Q: What surface does the binder cover? The target is a CdiI immunity protein domain-containing protein from Catenuloplanes: MDREEMRAHFTERLRTWREEIMTKPDWEAVRDFMGEFVHDWGGEDEFRAELHRAMRPDPWRMGYLLRSFEAFMADPPRDGTLAWLVEGYGNWGVDYGTDEKYIEILGYLLRILREEYAAVEAERQACG

The binder is an antibody Fv, which starts as: VH: EVQLVESGGGLVQPGGSLRLSCAASGFSLKSYHMHWVRQAPGKGLEWVAGIIPSSGSTYYADSVKGRFTISADTSKNTAYLQMNSLRAEDTAVYYCARSKGMNFFKIAYWGQGTLVTVSS VL: DIQMTQSPSSLSASVGDRVTITCRASQDISRRLAWYQQKPGKAPKLLISWTQILESGVPSRFSGSGSGTDFTLTISSLQPEDFATYYCQQLLSNPPTFGQGTKVEIK

The two are predicted to dock like this:
Amino acid sequence: MDREEMRAHFTERLRTWREEIMTKPDWEAVRDFMGEFVHDWGGEDEFRAELHRAMRPDPWRMGYLLRSFEAFMADPPRDGTLAWLVEGYGNWGVDYGTDEKYIEILGYLLRILREEYAAVEAERQACG
Amino acid sequence: EVQLVESGGGLVQPGGSLRLSCAASGFSLKSYHMHWVRQAPGKGLEWVAGIIPSSGSTYYADSVKGRFTISADTSKNTAYLQMNSLRAEDTAVYYCARSKGMNFFKIAYWGQGTLVTVSS
Amino acid sequence: DIQMTQSPSSLSASVGDRVTITCRASQDISRRLAWYQQKPGKAPKLLISWTQILESGVPSRFSGSGSGTDFTLTISSLQPEDFATYYCQQLLSNPPTFGQGTKVEIK
């Protein structure tokens, strides 16, 4: 495979991967976020650092995640999905858990995600 | 990588004392919940004690309450189990373990254990 | 204290068999249940939490089900590395309590 063929192959792999991300249901995007960033919570500072590190190489992926998370939170389901996301995938124990408590936790996480996304975007604009 | 390395096990006479140590690496001890779980030879798992280092809260099984003390030294990233008034039924492999995330009960990371034998 | 009771205490099976282990809690624990695997001379390994969520790296042949008081661990096609003792644990309240274990042996 020559250099031109290898470059075309890599470009096609990247496009396919982005299409797969964009077709995820909003709840599935939140599930994967909880499993990637929240599952072994070690505090807000560590969480912010992990988000920042993930955003620098691929800010469009994290921007799409942010929009999916926001869409999910605009009309959160009341069928047990929130307990599943927070306690199951996020390993966030909640005494006498209610959907209101789960929404509060997810809202807190979403706020931090927003803040870190804005910070990375500001860094890129300042360089550019 | 999360690692837990227990030490301090050995042979001790009934009524004696022993202090177990659990050296943690790959994470900050103060951010997580720690446990000791024991297993008598040929028997099942029995939770012994737990600690939340950030608050200092400690919890004990009824079988060890008043005799064992769990503690943590976050500056050394090490948890301890002080065992006093040891009995033959305390003979077991003692595992140090860490919870996952914010879930005290989900015991996800385990050391390889240290054997405590209480025998005349 | 919440008592956890496993069944059977032991079983013999061949590679490729479907294996089912049950766990009963003495009170409603909702979906707050974990399963552990332990091989001789080794520490327990967490396989499943919240009744059915597989830990990272756990093969898809493992599955869990149940709610309330009755729970099941299933291995759809037993492999040589699956011969071990399995424990359930309630995740609801102190003290954390385990089932007595189920030993899965080679037939």
């Amino acid at each position: 495979m020559d250099r031109e063929e290898m470059r075309a192959h890599f470009t096609e792999r990247l496009r396919t991967w982005r299409e797969e991300i964009m077709t995820k249901p909003d709840w599935e995007a939140v599930r994967d976020f909880m499993g990637e960033f929240v599952h072994d919570w070690g505090g807000e500072d560590e969480f912010r650092a992990e988000l920042h590190r993930a955003m620098r190489p691929d800010p469009w992926r994290m921007g799409y995640l942010l929009r999916s998370f926001e869409a999910f939170m605009a009309d959160p389901p009341r069928d047990g999905t929130l307990a599943w996301l927070v306690e199951g995938y996020g390993n966030w124990g909640v005494d006498y858990g209610t959907d209101e408590k789960y929404i509060e936790i997810l809202g807190y996480l979403l706020r931090i995600l927003r803040e870190e996304y804005a910070a990375v975007e500001a860094e890129r604009q300042a360089c550019g | 990588e999360v690692q837990l390395v227990e030490s301090g096990g050995g042979l001790v006479q009934p009524g004696g004392s022993l202090r177990l140590s659990c050296a943690a690496s790959g994470f900050s001890l103060k951010s997580y919940h720690m446990h000791w779980v024991r297993q008598a030879p040929g028997k099942g798992l029995e939770w012994v004690a737990g600690i939340i280092p950030s608050s200092g809260s400690t919890y004990y099984a009824d079988s060890v309450k008043g005799r064992f003390t769990i503690s943590a030294d976050t500056s050394k990233n090490t948890a301890y189990l002080q065992m006093n008034s040891l009995r033959a039924e305390d003979t077991a492999v003692y595992y140090c373990a860490r919870s996952k995330g914010m879930n005290f009960f989900k015991i996800a990371y385990w050391g390889q254990g240290t054997l405590v034998t209480v025998s005349s | 204290d919440i008592q956890m009771t496993q069944s059977p205490s032991s079983l013999s099976a061949s590679v490729g068999d479907r294996v089912t282990i049950t766990c009963r809690a003495s009170q409603d624990i909702s979906r707050r249940l974990a399963w552990y695997q332990q091989k001789p001379g080794k520490a327990p390994k967490l396989l499943i939490s919240w009744t059915q969520i597989l830990e990272s790296g756990v093969p898809s042949r493992f599955s869990g089900s149940g709610s309330g008081t009755d729970f099941t661990l299933t291995i759809s096609s037993l492999q040589p590395e699956d011969f071990a003792t399995y424990y359930c644990q309630q995740l609801l309240s102190n003290p954390p309590t385990f089932g007595q274990g189920t030993k899965v042996e080679i037939k």

A: The heavy chain covers target loops around Asp40 and Asn91, and the light chain covers a helical patch around Trp84. Binder residues are prefixed H: or L: and numbered sequentially along each chain; target residues have no prefix. All structures and outcomes here are predictions, with no binding measurements behind them.

Q: Each candidate is compared with the parent, the best design so far. What about H:Ser31Tyr, H:Tyr32Asn, L:Gln52Arg and L:Ile53Tyr together? H:Ser31 hydrogen-bonds to the Gly42 backbone, and H:Tyr32 lies along Asp40, Trp41 and Gly42. Both light-chain residues touch Trp84, with L:Ile53 also reaching Gly88 and Tyr89.

A: This candidate ranks far worse and has no reliable placement on the target. Disturbing both patches at once may be too much, but no single swap can be blamed.

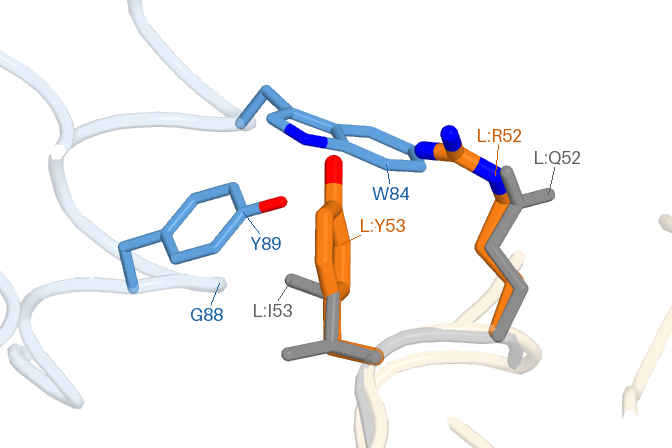
L:Ile53Tyr and L:Gln52Arg are overlaid on the parent's pose near Trp84, Gly88 and Tyr89, with old side chains gray, new ones orange and target residues blue. The close-ups each come from a single predicted structure, whose polar contacts are dashed; the text goes by what most predictions agree on, which may be fewer bonds.

Q: And H:Ser31Thr alone, at the serine bonded to Gly42?

A: It is predicted to be harmless, with no clear gain, so the parent stays. Threonine touches Gly42 without the hydrogen bond, suggesting that bond is dispensable.

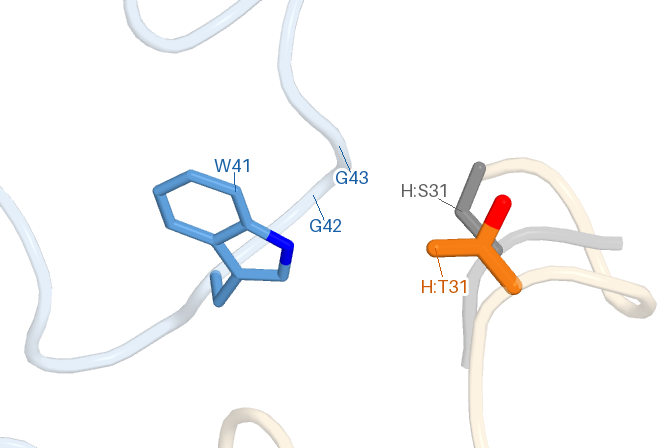
H:Ser31Thr is shown with Trp41, Gly42 and Gly43.

Q: L:Gln52 rests against Trp84. What does L:Gln52Phe do?

A: It ranks about the same and is not kept. Phenylalanine also meets Trp84, but pairing the aromatic rings apparently adds little.

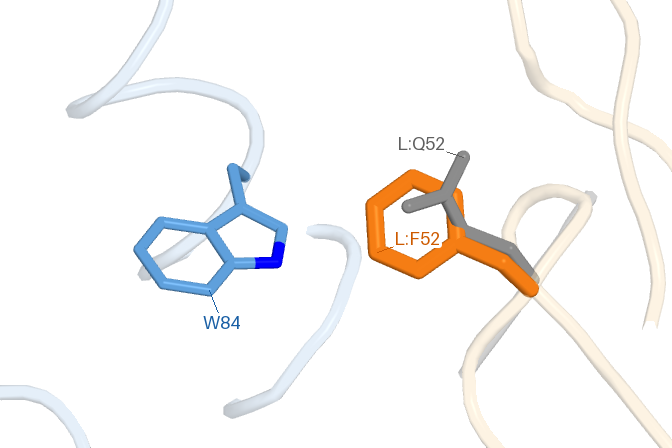
L:Gln52Phe is shown with Trp84.

Q: How about H:Ser31Thr, H:Arg98Tyr, H:Gly101Tyr and H:Tyr109Trp? Beyond the serine's Gly42 contact, these involve Asp40: H:Arg98 forms a salt bridge, H:Gly101 bonds through its backbone, and H:Tyr109 grazes it.

A: The set is computed to be strongly unfavorable, and its pose is uncertain. H:Ser31Thr is tolerated alone, so lost charge pairing or crowding around Asp40 is the likelier cause.

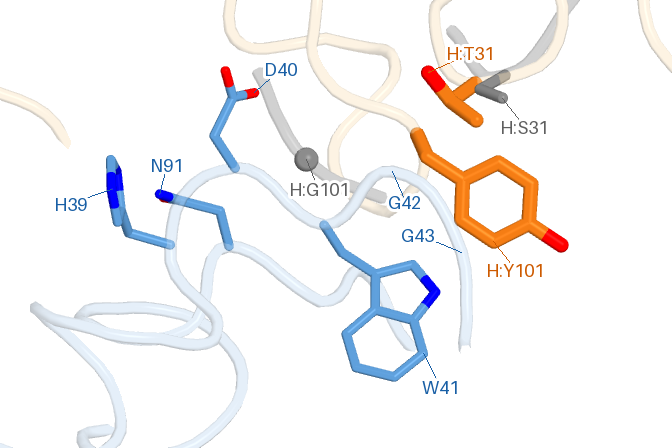
H:Gly101Tyr and H:Ser31Thr are overlaid on the parent's pose near His39 through Gly43 and Asn91.

Q: H:Ser55, in CDR-H2, has no consistent target contact. What happens with H:Ser55Asp?

A: It ranks better and becomes the parent. The aspartate makes no lasting contact either, so the contacts leave the gain unexplained.

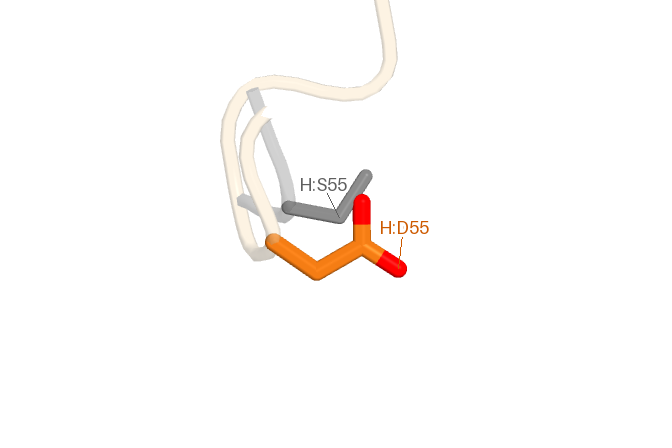
H:Ser55Asp is shown with no target residue close enough to draw.

Q: What about H:Ser31Asn, H:Tyr32Leu, H:Gly101Glu and L:Arg32Asn? The heavy-chain residues hold the Asp40 to Gly42 loop, and L:Arg32 forms a salt bridge with Glu87.

A: Together they are predicted to weaken binding greatly, and no dependable pose emerges. Placing an acid beside Asp40 while removing Glu87's positive partner plausibly hurts, though neither effect is isolated.

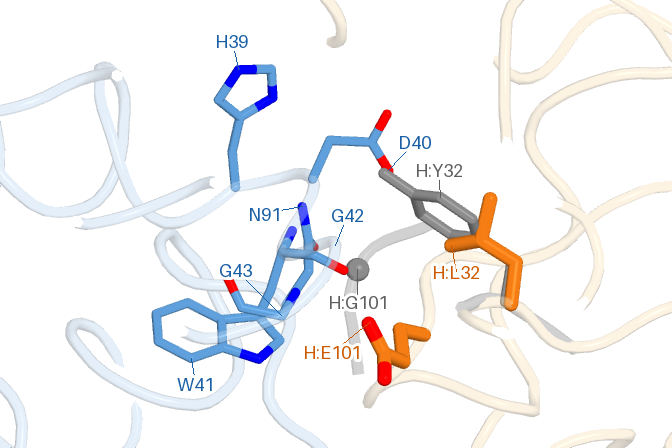
H:Gly101Glu and H:Tyr32Leu are overlaid on the parent's pose near His39 through Gly43 and Asn91.

Q: L:Trp50 lies across Ala83, Trp84, Glu87 and Gly88. How does L:Trp50Gln fare?

A: Far worse than the parent. Glutamine retains only the Glu87 contact, and a new touch between H:Lys100 and Asn91 does not compensate. Glycine and alanine leave a shallow patch on a helix, which the broad indole ring probably covers better than a slim polar chain can.

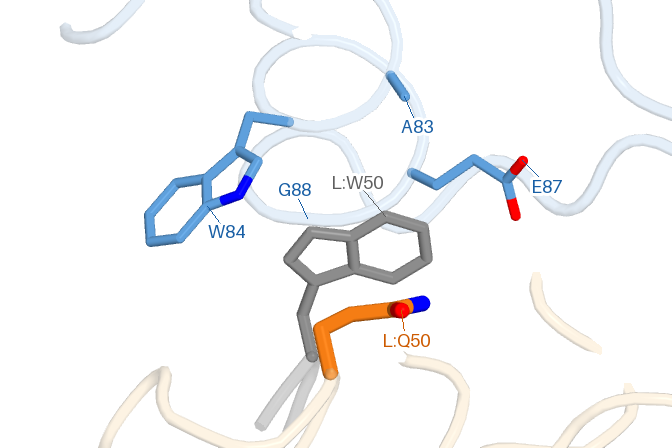
L:Trp50Gln is shown with Ala83, Trp84, Glu87 and Gly88.

Q: And H:Tyr109Gln by itself, where the tyrosine just brushes Asp40?

A: That is predicted to be harmful, so the tyrosine stays. Glutamine has no stable target contact, although H:Lys100 again reaches Asn91. The ring may support the base of CDR-H3, which would make it matter more than its faint contact suggests.

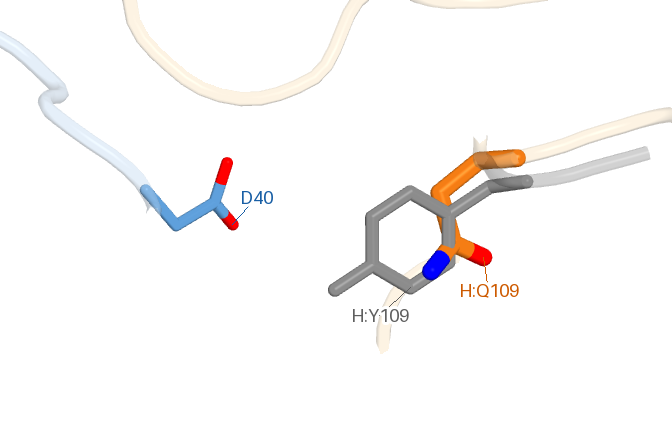
H:Tyr109Gln is shown with Asp40.

Q: Back at the glutamine against Trp84, what does L:Gln52Glu do?

A: It is computed to be roughly neutral and is not carried forward. Glutamate only skims Trp84, and L:Arg31 and L:Ile53 lose their contacts with that ring. These outer contacts seem to contribute little.

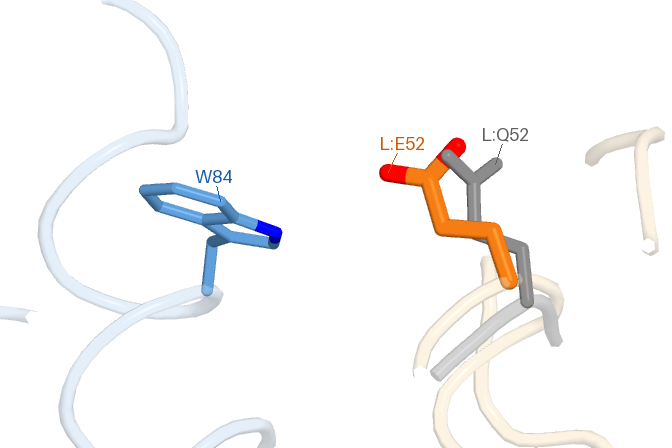
L:Gln52Glu is shown with Trp84.

Q: Consider H:Tyr32Asp, H:Gly101Ala, H:Tyr109Gln and L:Trp50Leu. The heavy-chain residues all meet Asp40, and the tryptophan covers the helix.

A: The combination ranks far worse, with no trustworthy pose. It includes H:Tyr109Gln, unfavorable alone, removes the indole and puts an acid near Asp40. Any of these could contribute.

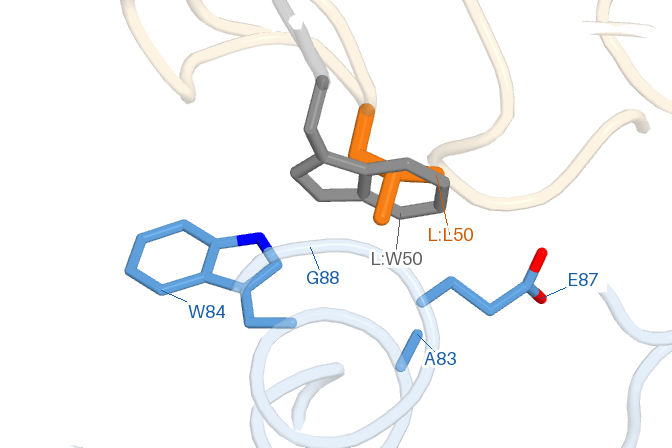
L:Trp50Leu is shown with Ala83, Trp84, Glu87 and Gly88.

Q: What of H:Ser31Arg, H:Gly101Leu, H:Met102His and L:Ser49Thr? H:Ser31 and H:Gly101 bond to Gly42 and Asp40. H:Met102 nestles against Trp41 and Trp92, its backbone bonding to those of Asn91 and Gly93. The framework residue L:Ser49 grazes Asn91.

A: A large weakening of binding is predicted, and the placement is unresolved. Leucine may distort a loop that relies on glycine, and histidine may suit the tryptophans less well than flexible, nonpolar methionine. The grouped swaps cannot separate these ideas.

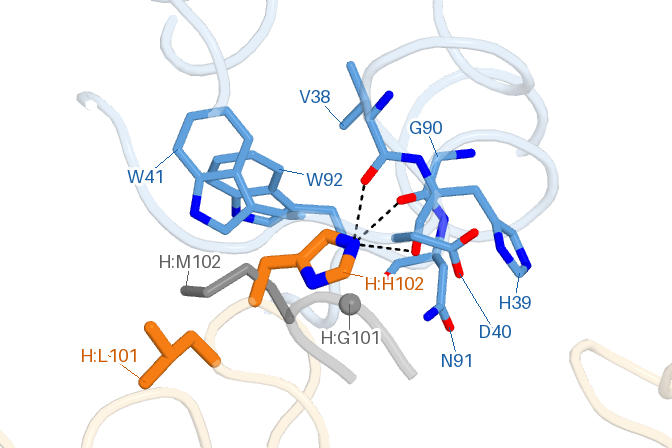
H:Met102His and H:Gly101Leu are shown with Val38 through Trp41 and Gly90 through Trp92.

Q: L:Leu92, in CDR-L3, makes no regular target contact. What does L:Leu92Asp do?

A: It is predicted to be helpful and joins H:Ser55Asp in the parent. The aspartate also stays off the target, so any effect is presumably indirect.

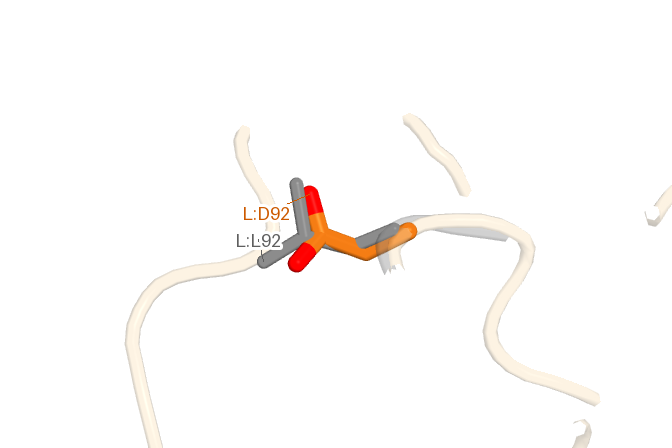
L:Leu92Asp is shown with no target residue within drawing range.

Q: How about H:His33Arg, H:Phe105Arg, H:Lys106Leu and L:Leu91Ala? Only H:Lys106 consistently meets the target, hydrogen-bonding to Asn91.

A: This candidate ranks better, and the whole set is carried forward. H:Arg105 forms a salt bridge with Asp95, while H:Leu106 gives up the hydrogen bond and merely brushes Asn91. H:Arg33 and L:Ala91 have no persistent target contacts. Elsewhere, H:Tyr109 now hydrogen-bonds to Asp40 and H:Lys100 touches Asn91. The new charge pair is a plausible reason for the gain, but no swap is tested separately.

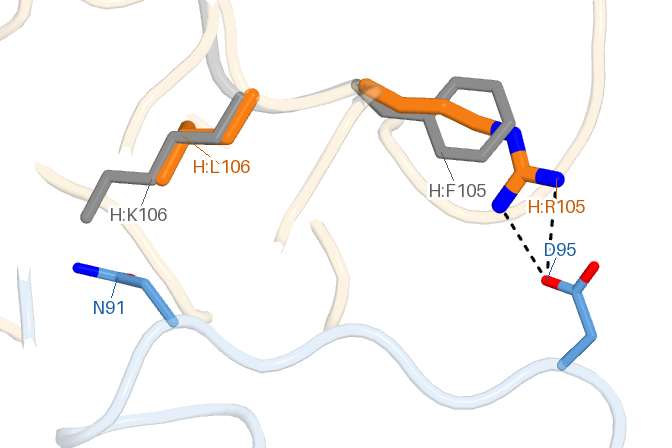
H:Lys106Leu and H:Phe105Arg are shown with Asn91 and Asp95.

Q: H:Ser99 lightly touches Asp40. What happens with H:Ser99Ala?

A: The ranking is essentially unchanged, so the parent stands. Alanine makes the same faint contact, suggesting that the hydroxyl does little.

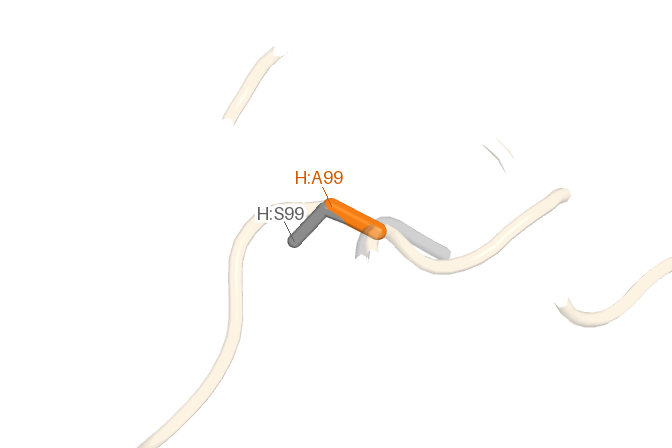
H:Ser99Ala is shown with Asp40.

Q: Which design is best overall?

A: The one carrying H:His33Arg, H:Ser55Asp, H:Phe105Arg, H:Lys106Leu, L:Leu91Ala and L:Leu92Asp. It ranks far better than the start and has a confidently predicted interface. Its sequence is: VH: EVQLVESGGGLVQPGGSLRLSCAASGFSLKSYRMHWVRQAPGKGLEWVAGIIPSDGSTYYADSVKGRFTISADTSKNTAYLQMNSLRAEDTAVYYCARSKGMNFRLIAYWGQGTLVTVSS VL: DIQMTQSPSSLSASVGDRVTITCRASQDISRRLAWYQQKPGKAPKLLISWTQILESGVPSRFSGSGSGTDFTLTISSLQPEDFATYYCQQADSNPPTFGQGTKVEIK

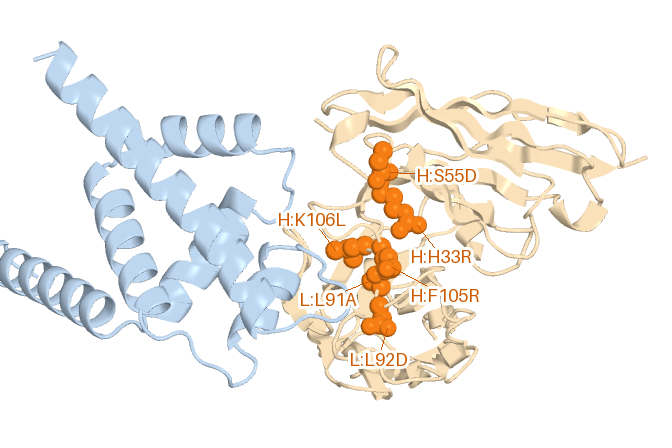
The whole final complex is shown with the target pale blue, the binder pale orange and side chains that differ from the start as orange spheres.

Q: What does this target want from a binder?

A: The predictions favor a broad aromatic ring on the helix, supplied by L:Trp50, and tyrosine at H:109 beside Asp40. Single swaps support both.

The best model also pairs arginines with the target's acids: H:Arg98 with Asp40, L:Arg32 with Glu87 and H:Arg105 with Asp95. H:Tyr32 lines the Asp40 loop, H:Met102 supplies a nonpolar chain against Trp41 and Trp92, and the backbone from H:Gly101 through H:Asn103 bonds to the target loops. The case for these rests on modelled contacts and grouped swaps.

H:31, H:99 and L:52 tolerate the single swaps tried, and aspartates at H:55 and L:92 are favored for reasons the contacts do not reveal. The predictions argue against trading L:Trp50 or H:Tyr109 for glutamine, and against replacing several Asp40 partners at once. Every candidate that replaces H:Tyr32 or H:Gly101 ranks far worse, though always alongside other swaps.